Interviewer: An isoleucine on one strand of the target sits right against CDR2 of the starting nanobody. The target is a MORN repeat variant from Gammaproteobacteria, possibly just one domain of it.

Target sequence: MSAKQETKIIRNEAGIKLAELEMIDGKPHGKTRQWSENGVLTLEAEMKNGQYHGPYKSWWANGNLKEVGSYREGKRVGSYQWYKPTGELWNEHSYE

Starting nanobody: EVQLVESGGGLVQAGGSLRLSCVASGINISENMMAWYRQPPGNERDWVATIIGDGTIFADSVKGRFTVSRDNAKNTLYLQMNSLEPEDTATYYCWDWKYGIWGQGTLVTVSS

A model of the two together, with the target as the first chain:
């Protein structure tokens, strides 16, 4: 039997899209995106079996980059960077 | 430290209602995408519902019977379950997407 695949869209009461979640067999799997109520993309990540797995980016409400890194089975791995709302690199860490 | 604690489970007759709570500590859940999952006896966890901001979405099996809300002042997520059926018997878990953590679960048993 094929796995059940779908994309779930979450909206606020005003009809503004806040999130898109790709799903397989009732679990988040694939791409996920989140937006502010003002339409600014605030998160883009990959999911596997309900956990972050793969590239991860987030943004401040002003549209500036906030976080860049990767996850494996829900835990940060490799190079991970945080930026200030003004756009300057604030911190970075290498995860095992 | 970050912790989620579910409560409110118990034994209820079919057709009844139950309200579950998930209290968060060490994090502020008001801006996070949160979810409810359930694990029926002998089965894998199934997604039940997701909330972000005031937006909610439900699995087809519970749509129209369950609602999700949160109280930001109490840092608490709720699952209101109405018109319960024996198939709703499961351990219910809340999930915080940002931190990737589960609570310990609360058991709901629905008898006929």
């Amino acid at each position: 039997m094929s796995a059940k695949q779908e994309t779930k869209i979450i909206r606020n009461e005003a009809g503004i899209k806040l999130a898109e979640l790709e799903m397989i067999d009732g679990k988040p799997h694939g791409k996920t995106r989140q937006w502010s109520e003002n339409g600014v993309l605030t998160l883009e990540a990959e999911m596997k079996n309900g956990q972050y797995h793969g590239p991860y980016k987030s943004w401040w409400a002003n549209g500036n980059l906030k976080e860049v890194g990767s996850y494996r089975e829900g835990k940060r791995v490799g190079s991970y960077q945080w930026y200030k709302p003004t756009g300057e690199l604030w911190n970075e860490h290498s995860y095992e | 430290e970050v912790q989620l604690v579910e409560s409110g489970g118990g034994l209820v007759q079919a057709g009844g209602s139950l309200r579950l709570s998930c209290v968060a500590s060490g994090i502020n859940i008001s801006e996070n995408m949160m979810a409810w999952y359930r694990q029926p006896p002998g089965n894998e966890r199934d997604w039940v519902a997701t909330i972000i901001g005031d937006g909610t979405i439900f699995a087809d099996s519970v749509k129209g019977r369950f609602t999700v809300s949160r109280d930001n002042a109490k840092n608490t997520l709720y699952l209101q379950m109405n018109s319960l059926e024996p198939e709703d018997t499961a351990t219910y878990y809340c999930w915080d997407w940002k931190y990737g953590i589960w609570g310990q679960g609360t058991l709901v048993t629905v008898s006929s």

How are the designs judged?

Designer: Every structure and verdict comes from computed interfaces, with no affinity measured. That isoleucine is the target's Ile10. Numbering runs sequentially along each chain, without an antibody scheme.

Interviewer: What happens when the binder's Ile57, in CDR2, goes to Phe?

Designer: Predicted binding is weaker. Ile57 rests against the target's Lys8 and Ile10, whereas the Phe variant has no reliable placement. The ring may be too bulky there.

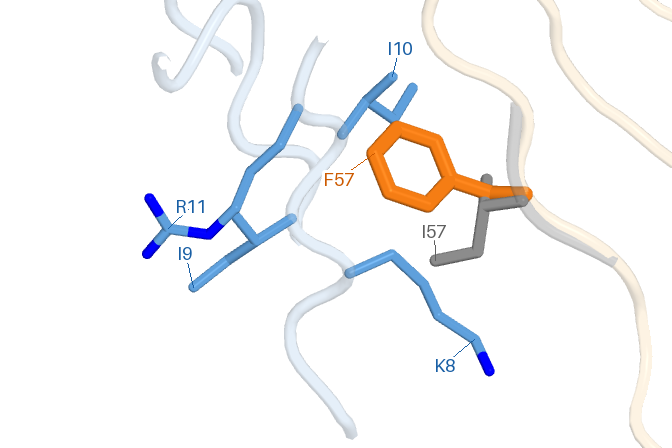
Ile57 to Phe, overlaid on the earlier pose near target Lys8 and Ile10, with the old side chain gray, the new orange and target residues blue. In every panel, a dashed line is a polar contact in that particular model; the text goes by what most predictions agree on, which may be fewer bonds.

Interviewer: And its neighbor, Phe58 to Tyr?

Designer: Predicted affinity is essentially unchanged. Neither ring keeps a steady hold on the target, so the added hydroxyl seems to have no partner.

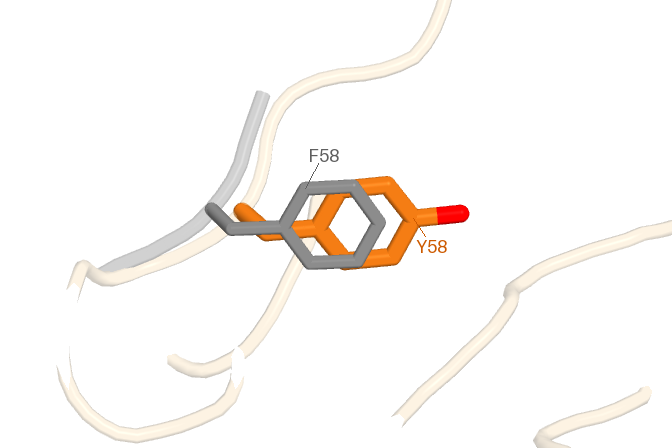
Phe58 to Tyr, with no target residue near enough to draw.

Interviewer: In CDR3, what about Gly100 to Asn?

Designer: This is expected to be a much stronger binder, and becomes the running best. Glycine makes no lasting contact, while Asn lies against the target's Tyr52 and hydrogen-bonds to the backbone of its Gly74. A small amide probably suits that exposed loop backbone. The binder's Trp95 also gains contact with target Met47.

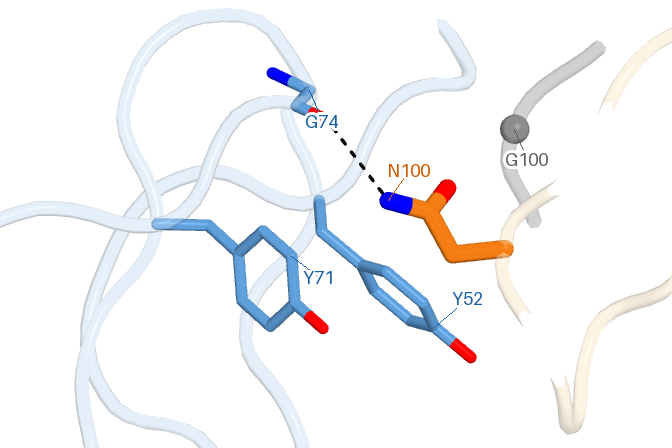
Gly100 to Asn beside target Tyr52, Tyr71 and Gly74.

Interviewer: What of Thr50 to Val with Gly53 to Arg, both in CDR2?

Designer: Predicted affinity is far lower. Arg53 forms a salt bridge with target Glu37 and a hydrogen bond to target Trp35's backbone, and Val50 adds target Leu21 to its Ile10 contact. But the framework's Tyr37 loses target Gly50, and its Asp46 loses target Lys27. This step cannot separate the two substitutions.

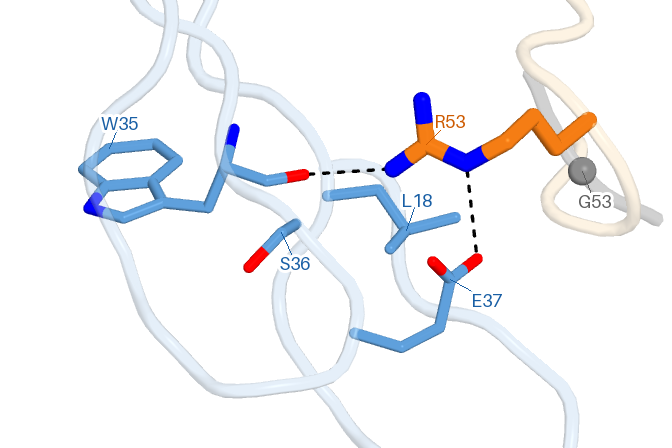
Gly53 to Arg near target Leu18, Trp35 and Glu37.

Interviewer: Back in CDR3, how does Lys98 to Glu fare?

Designer: It is superior by the score and is carried forward. Lys98 sits near the target's Lys66, positive against positive, and Glu turns that into a salt bridge. This apparently outweighs the binder's Met33 slipping off target Ala19 and Leu21.

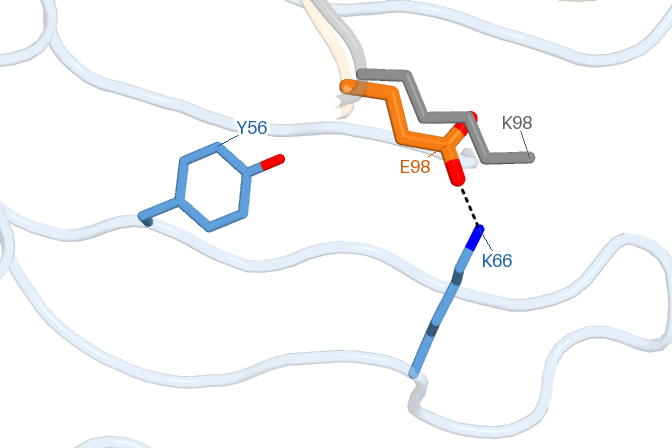
Lys98 to Glu with target Tyr56 and Lys66.

Interviewer: Suppose CDR2 takes Ile52 to Thr and Gly53 to Tyr.

Designer: Predicted binding is much weaker. Ile52 normally nestles among the target's Ile10, Leu18 and Gln34, with Gly53 just brushing Leu18. The variant has no dependable pose. Polarity at 52 or bulk at 53 could be responsible.

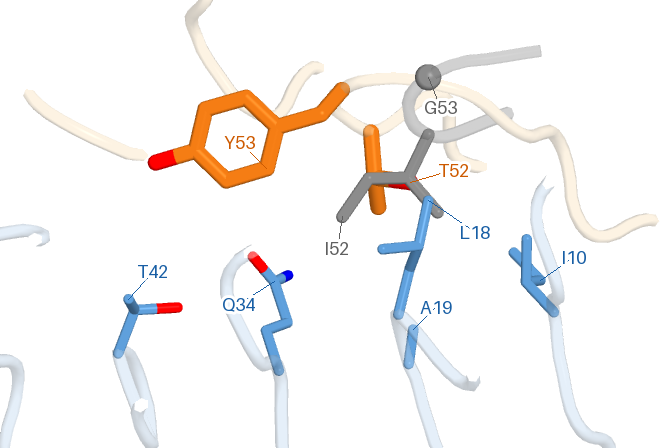
Ile52 to Thr and Gly53 to Tyr near target Ile10, Leu18 and Gln34.

Interviewer: And Ile52 to Val with Gly55 to Ala?

Designer: The pair is level with the running best by the score, and is not kept. Val gives up target Gln34 but retains Ile10 and Leu18, perhaps the contacts that matter. Ala55, like glycine, only grazes the target. The binder's Asp54 also lets go of target Asn12 and Glu13.

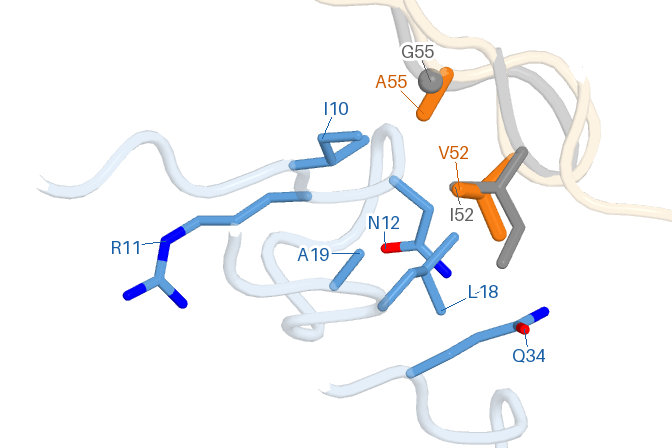
Ile52 to Val and Gly55 to Ala around target Ile10, Arg11 and Leu18.

Interviewer: What does Thr50 to Val do alone?

Designer: That makes for a much weaker predicted binder. Both residues touch target Ile10, but the binder's Glu98 loses its salt bridge to target Lys66. Val swaps a hydroxyl for a methyl, and the local contacts don't explain so large an effect. It may account for the earlier drop with Arg53.

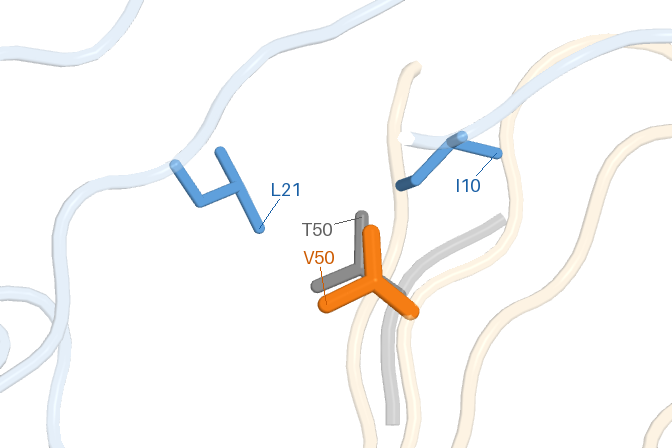
Thr50 to Val beside target Ile10 and Leu21.

Interviewer: How about Ile57 to Leu together with Asn100 to Asp?

Designer: The result is far inferior by the score. Leu keeps target Lys8 and Ile10, though the framework's Trp47 loses that lysine. Asp touches target Tyr52 and Tyr71 but lacks the bond to Gly74, plausibly because a carboxylate cannot donate a hydrogen bond. Either substitution could contribute.

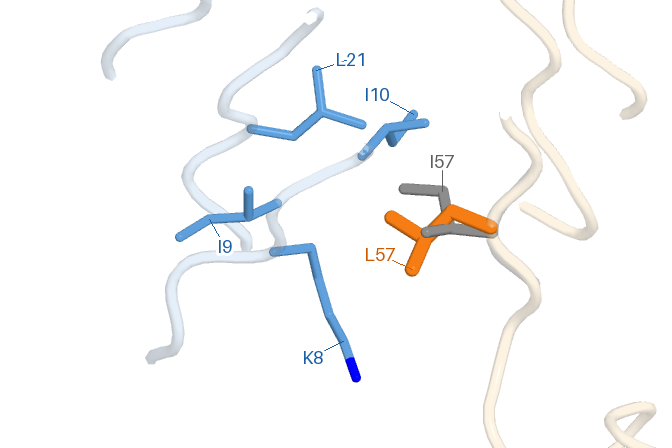
Ile57 to Leu near target Lys8, Ile10 and Leu21.

Interviewer: Does Phe58 to Tyr behave differently in the current running best?

Designer: Predicted binding again holds steady, and Phe stays. Either ring merely skims target Lys8.

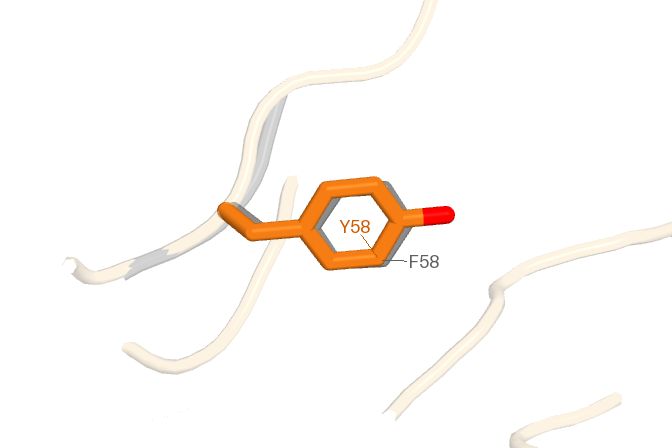
Phe58 to Tyr, with no target residue within drawing range.

Interviewer: What about Asp54 to Tyr, also in CDR2?

Designer: Predicted affinity is lower. Asp touches target Asn12 and Glu13 and hydrogen-bonds to the latter's backbone, despite their like charges. Tyr makes no consistent contact. Since Asp54 loses those contacts harmlessly in the Val52 and Ala55 variant, the ring itself may be the difficulty.

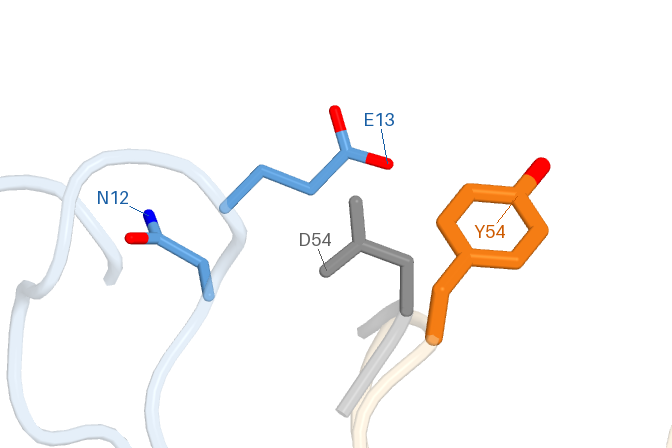
Asp54 to Tyr beside target Asn12 and Glu13.

Interviewer: And Trp95 to Phe, in CDR3?

Designer: A weaker binder is expected. Trp lies against the target's Met47 and Tyr52, while Phe hardly reaches Tyr52 and loses Met47. The larger ring system seems necessary to span them.

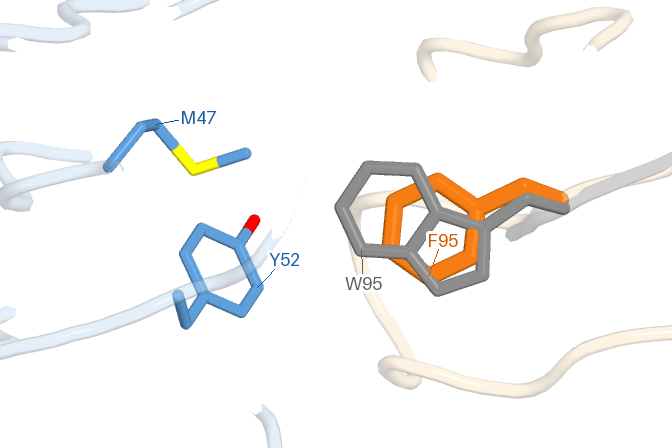
Trp95 to Phe with target Met47 and Tyr52.

Interviewer: What comes of Ile52 to Met with Gly53 to Leu?

Designer: Predicted affinity falls sharply. No trustworthy pose emerges to compare with Ile52's fit against target Ile10, Leu18 and Gln34. Every replacement of Gly53 accompanies a large drop, suggesting it needs to stay small or flexible, but none occurs alone.

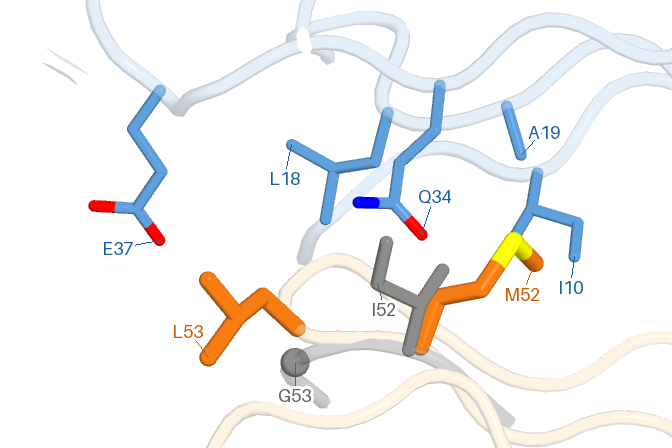
Ile52 to Met and Gly53 to Leu, overlaid on the earlier pose near target Ile10, Leu18 and Gln34.

Interviewer: And Ile52 to Val with Asp54 to Glu?

Designer: Predicted binding is about the same, so the running best stands. Val again holds target Ile10 and Leu18, and the binder's Met33 regains target Ala19 and Leu21. Glu54 has no stable contact, another sign that Asp54's contacts may be dispensable.

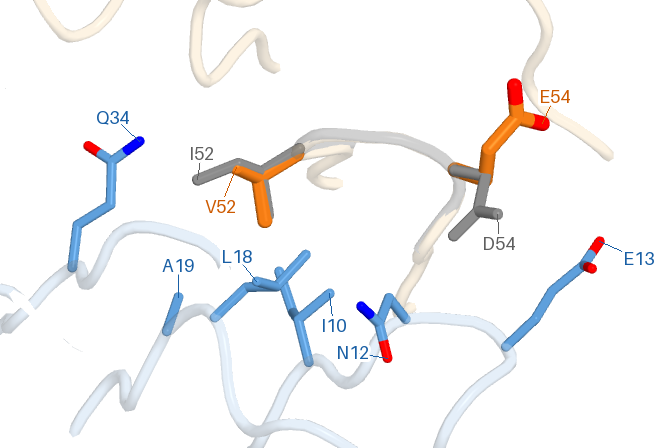
Ile52 to Val and Asp54 to Glu near target Ile10, Asn12, Glu13 and Leu18.

Interviewer: How does Asn100 to Ser compare?

Designer: It is inferior by the score. Ser touches target Tyr52 and Tyr71 but misses the backbone of Gly74, probably because it is too short. That points to the hydrogen bond as Asn's advantage.

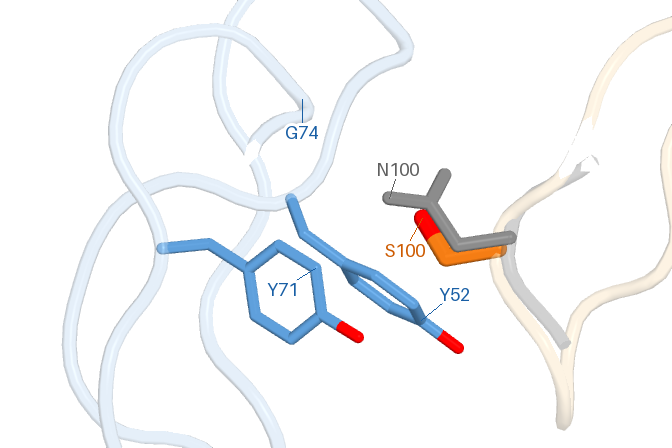
Asn100 to Ser among target Tyr52, Tyr71 and Gly74.

Interviewer: What about Ile57 to Thr in CDR2 with Trp97 to Tyr in CDR3?

Designer: Predicted affinity is higher, making this the running best. Thr57 keeps target Ile10 but releases Lys8. Tyr97 keeps target Thr32 and a backbone hydrogen bond to target Tyr52, shedding Trp's packing against Leu21, Pro28, Met47 and Tyr52. Meanwhile the binder's Trp47 and Thr50 reach target Leu21, and its Phe58 backbone bonds to target Lys8. Smaller side chains may let the surfaces settle together, though neither substitution can take the credit alone.

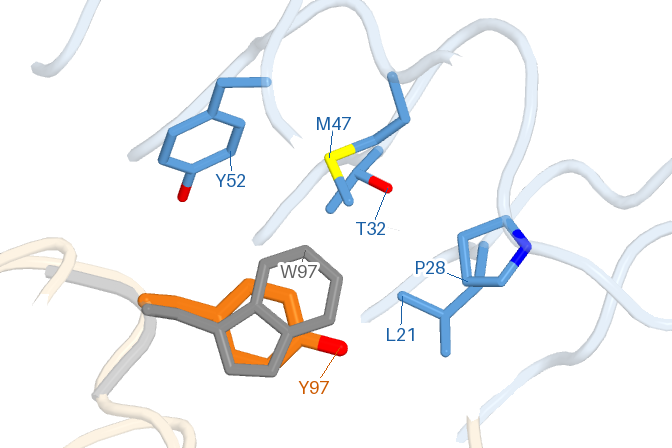
Trp97 to Tyr with target Leu21, Pro28, Thr32, Met47 and Tyr52.

Interviewer: And Asn100 to Phe?

Designer: Much weaker binding is predicted, and the variant cannot be placed with confidence. Phe has no way to replace Asn's hydrogen bond to target Gly74, and may crowd target Tyr52.

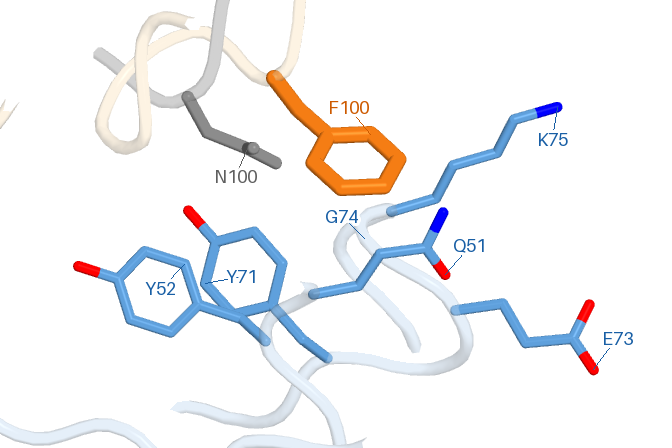
Asn100 to Phe near target Tyr52, Tyr71 and Gly74.

Interviewer: Which design is best overall?

Designer: The one combining Ile57 to Thr, Trp97 to Tyr, Lys98 to Glu and Gly100 to Asn. Its predicted binding is far stronger than the start's, and its modelled interface is confident.

Final sequence: EVQLVESGGGLVQAGGSLRLSCVASGINISENMMAWYRQPPGNERDWVATIIGDGTTFADSVKGRFTVSRDNAKNTLYLQMNSLEPEDTATYYCWDYEYNIWGQGTLVTVSS

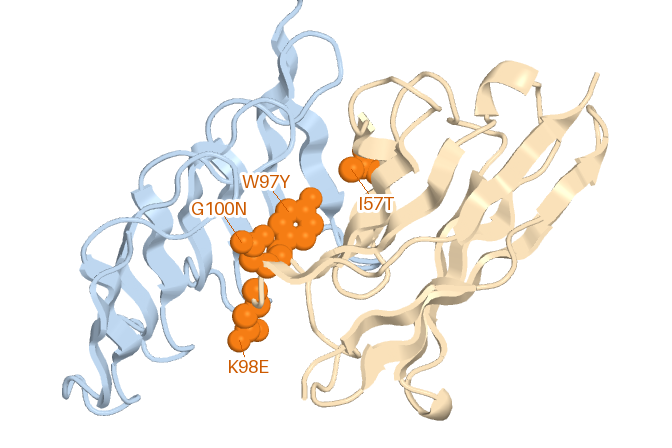
The final complex, target pale blue and binder pale orange, with side chains differing from the start as orange spheres.

Interviewer: So what does this target want from a binder?

Designer: The predictions favor covering its hydrophobic strand residues, with polar partners around them. In CDR2, that means Ile or Val at 52 against target Ile10 and Leu18, with Thr50 and Gly53 retained. The framework's Trp47 covers target Leu21, Met23 and Pro28, while its Glu44 and Asp46 pair with target Lys27.

In CDR3, they favor Trp95 across target Met47 and Tyr52, an acid at 98 facing target Lys66, and Asn100's amide reaching target Gly74's backbone. Thr57 and Tyr97 are favored as a pair, and position 58 accepts Phe or Tyr. They argue against Val at 50, a smaller ring at 95, a positive charge at 98, Ser at 100, and aromatic rings at 54, 57 or 100, with bulk at 53 also suspect.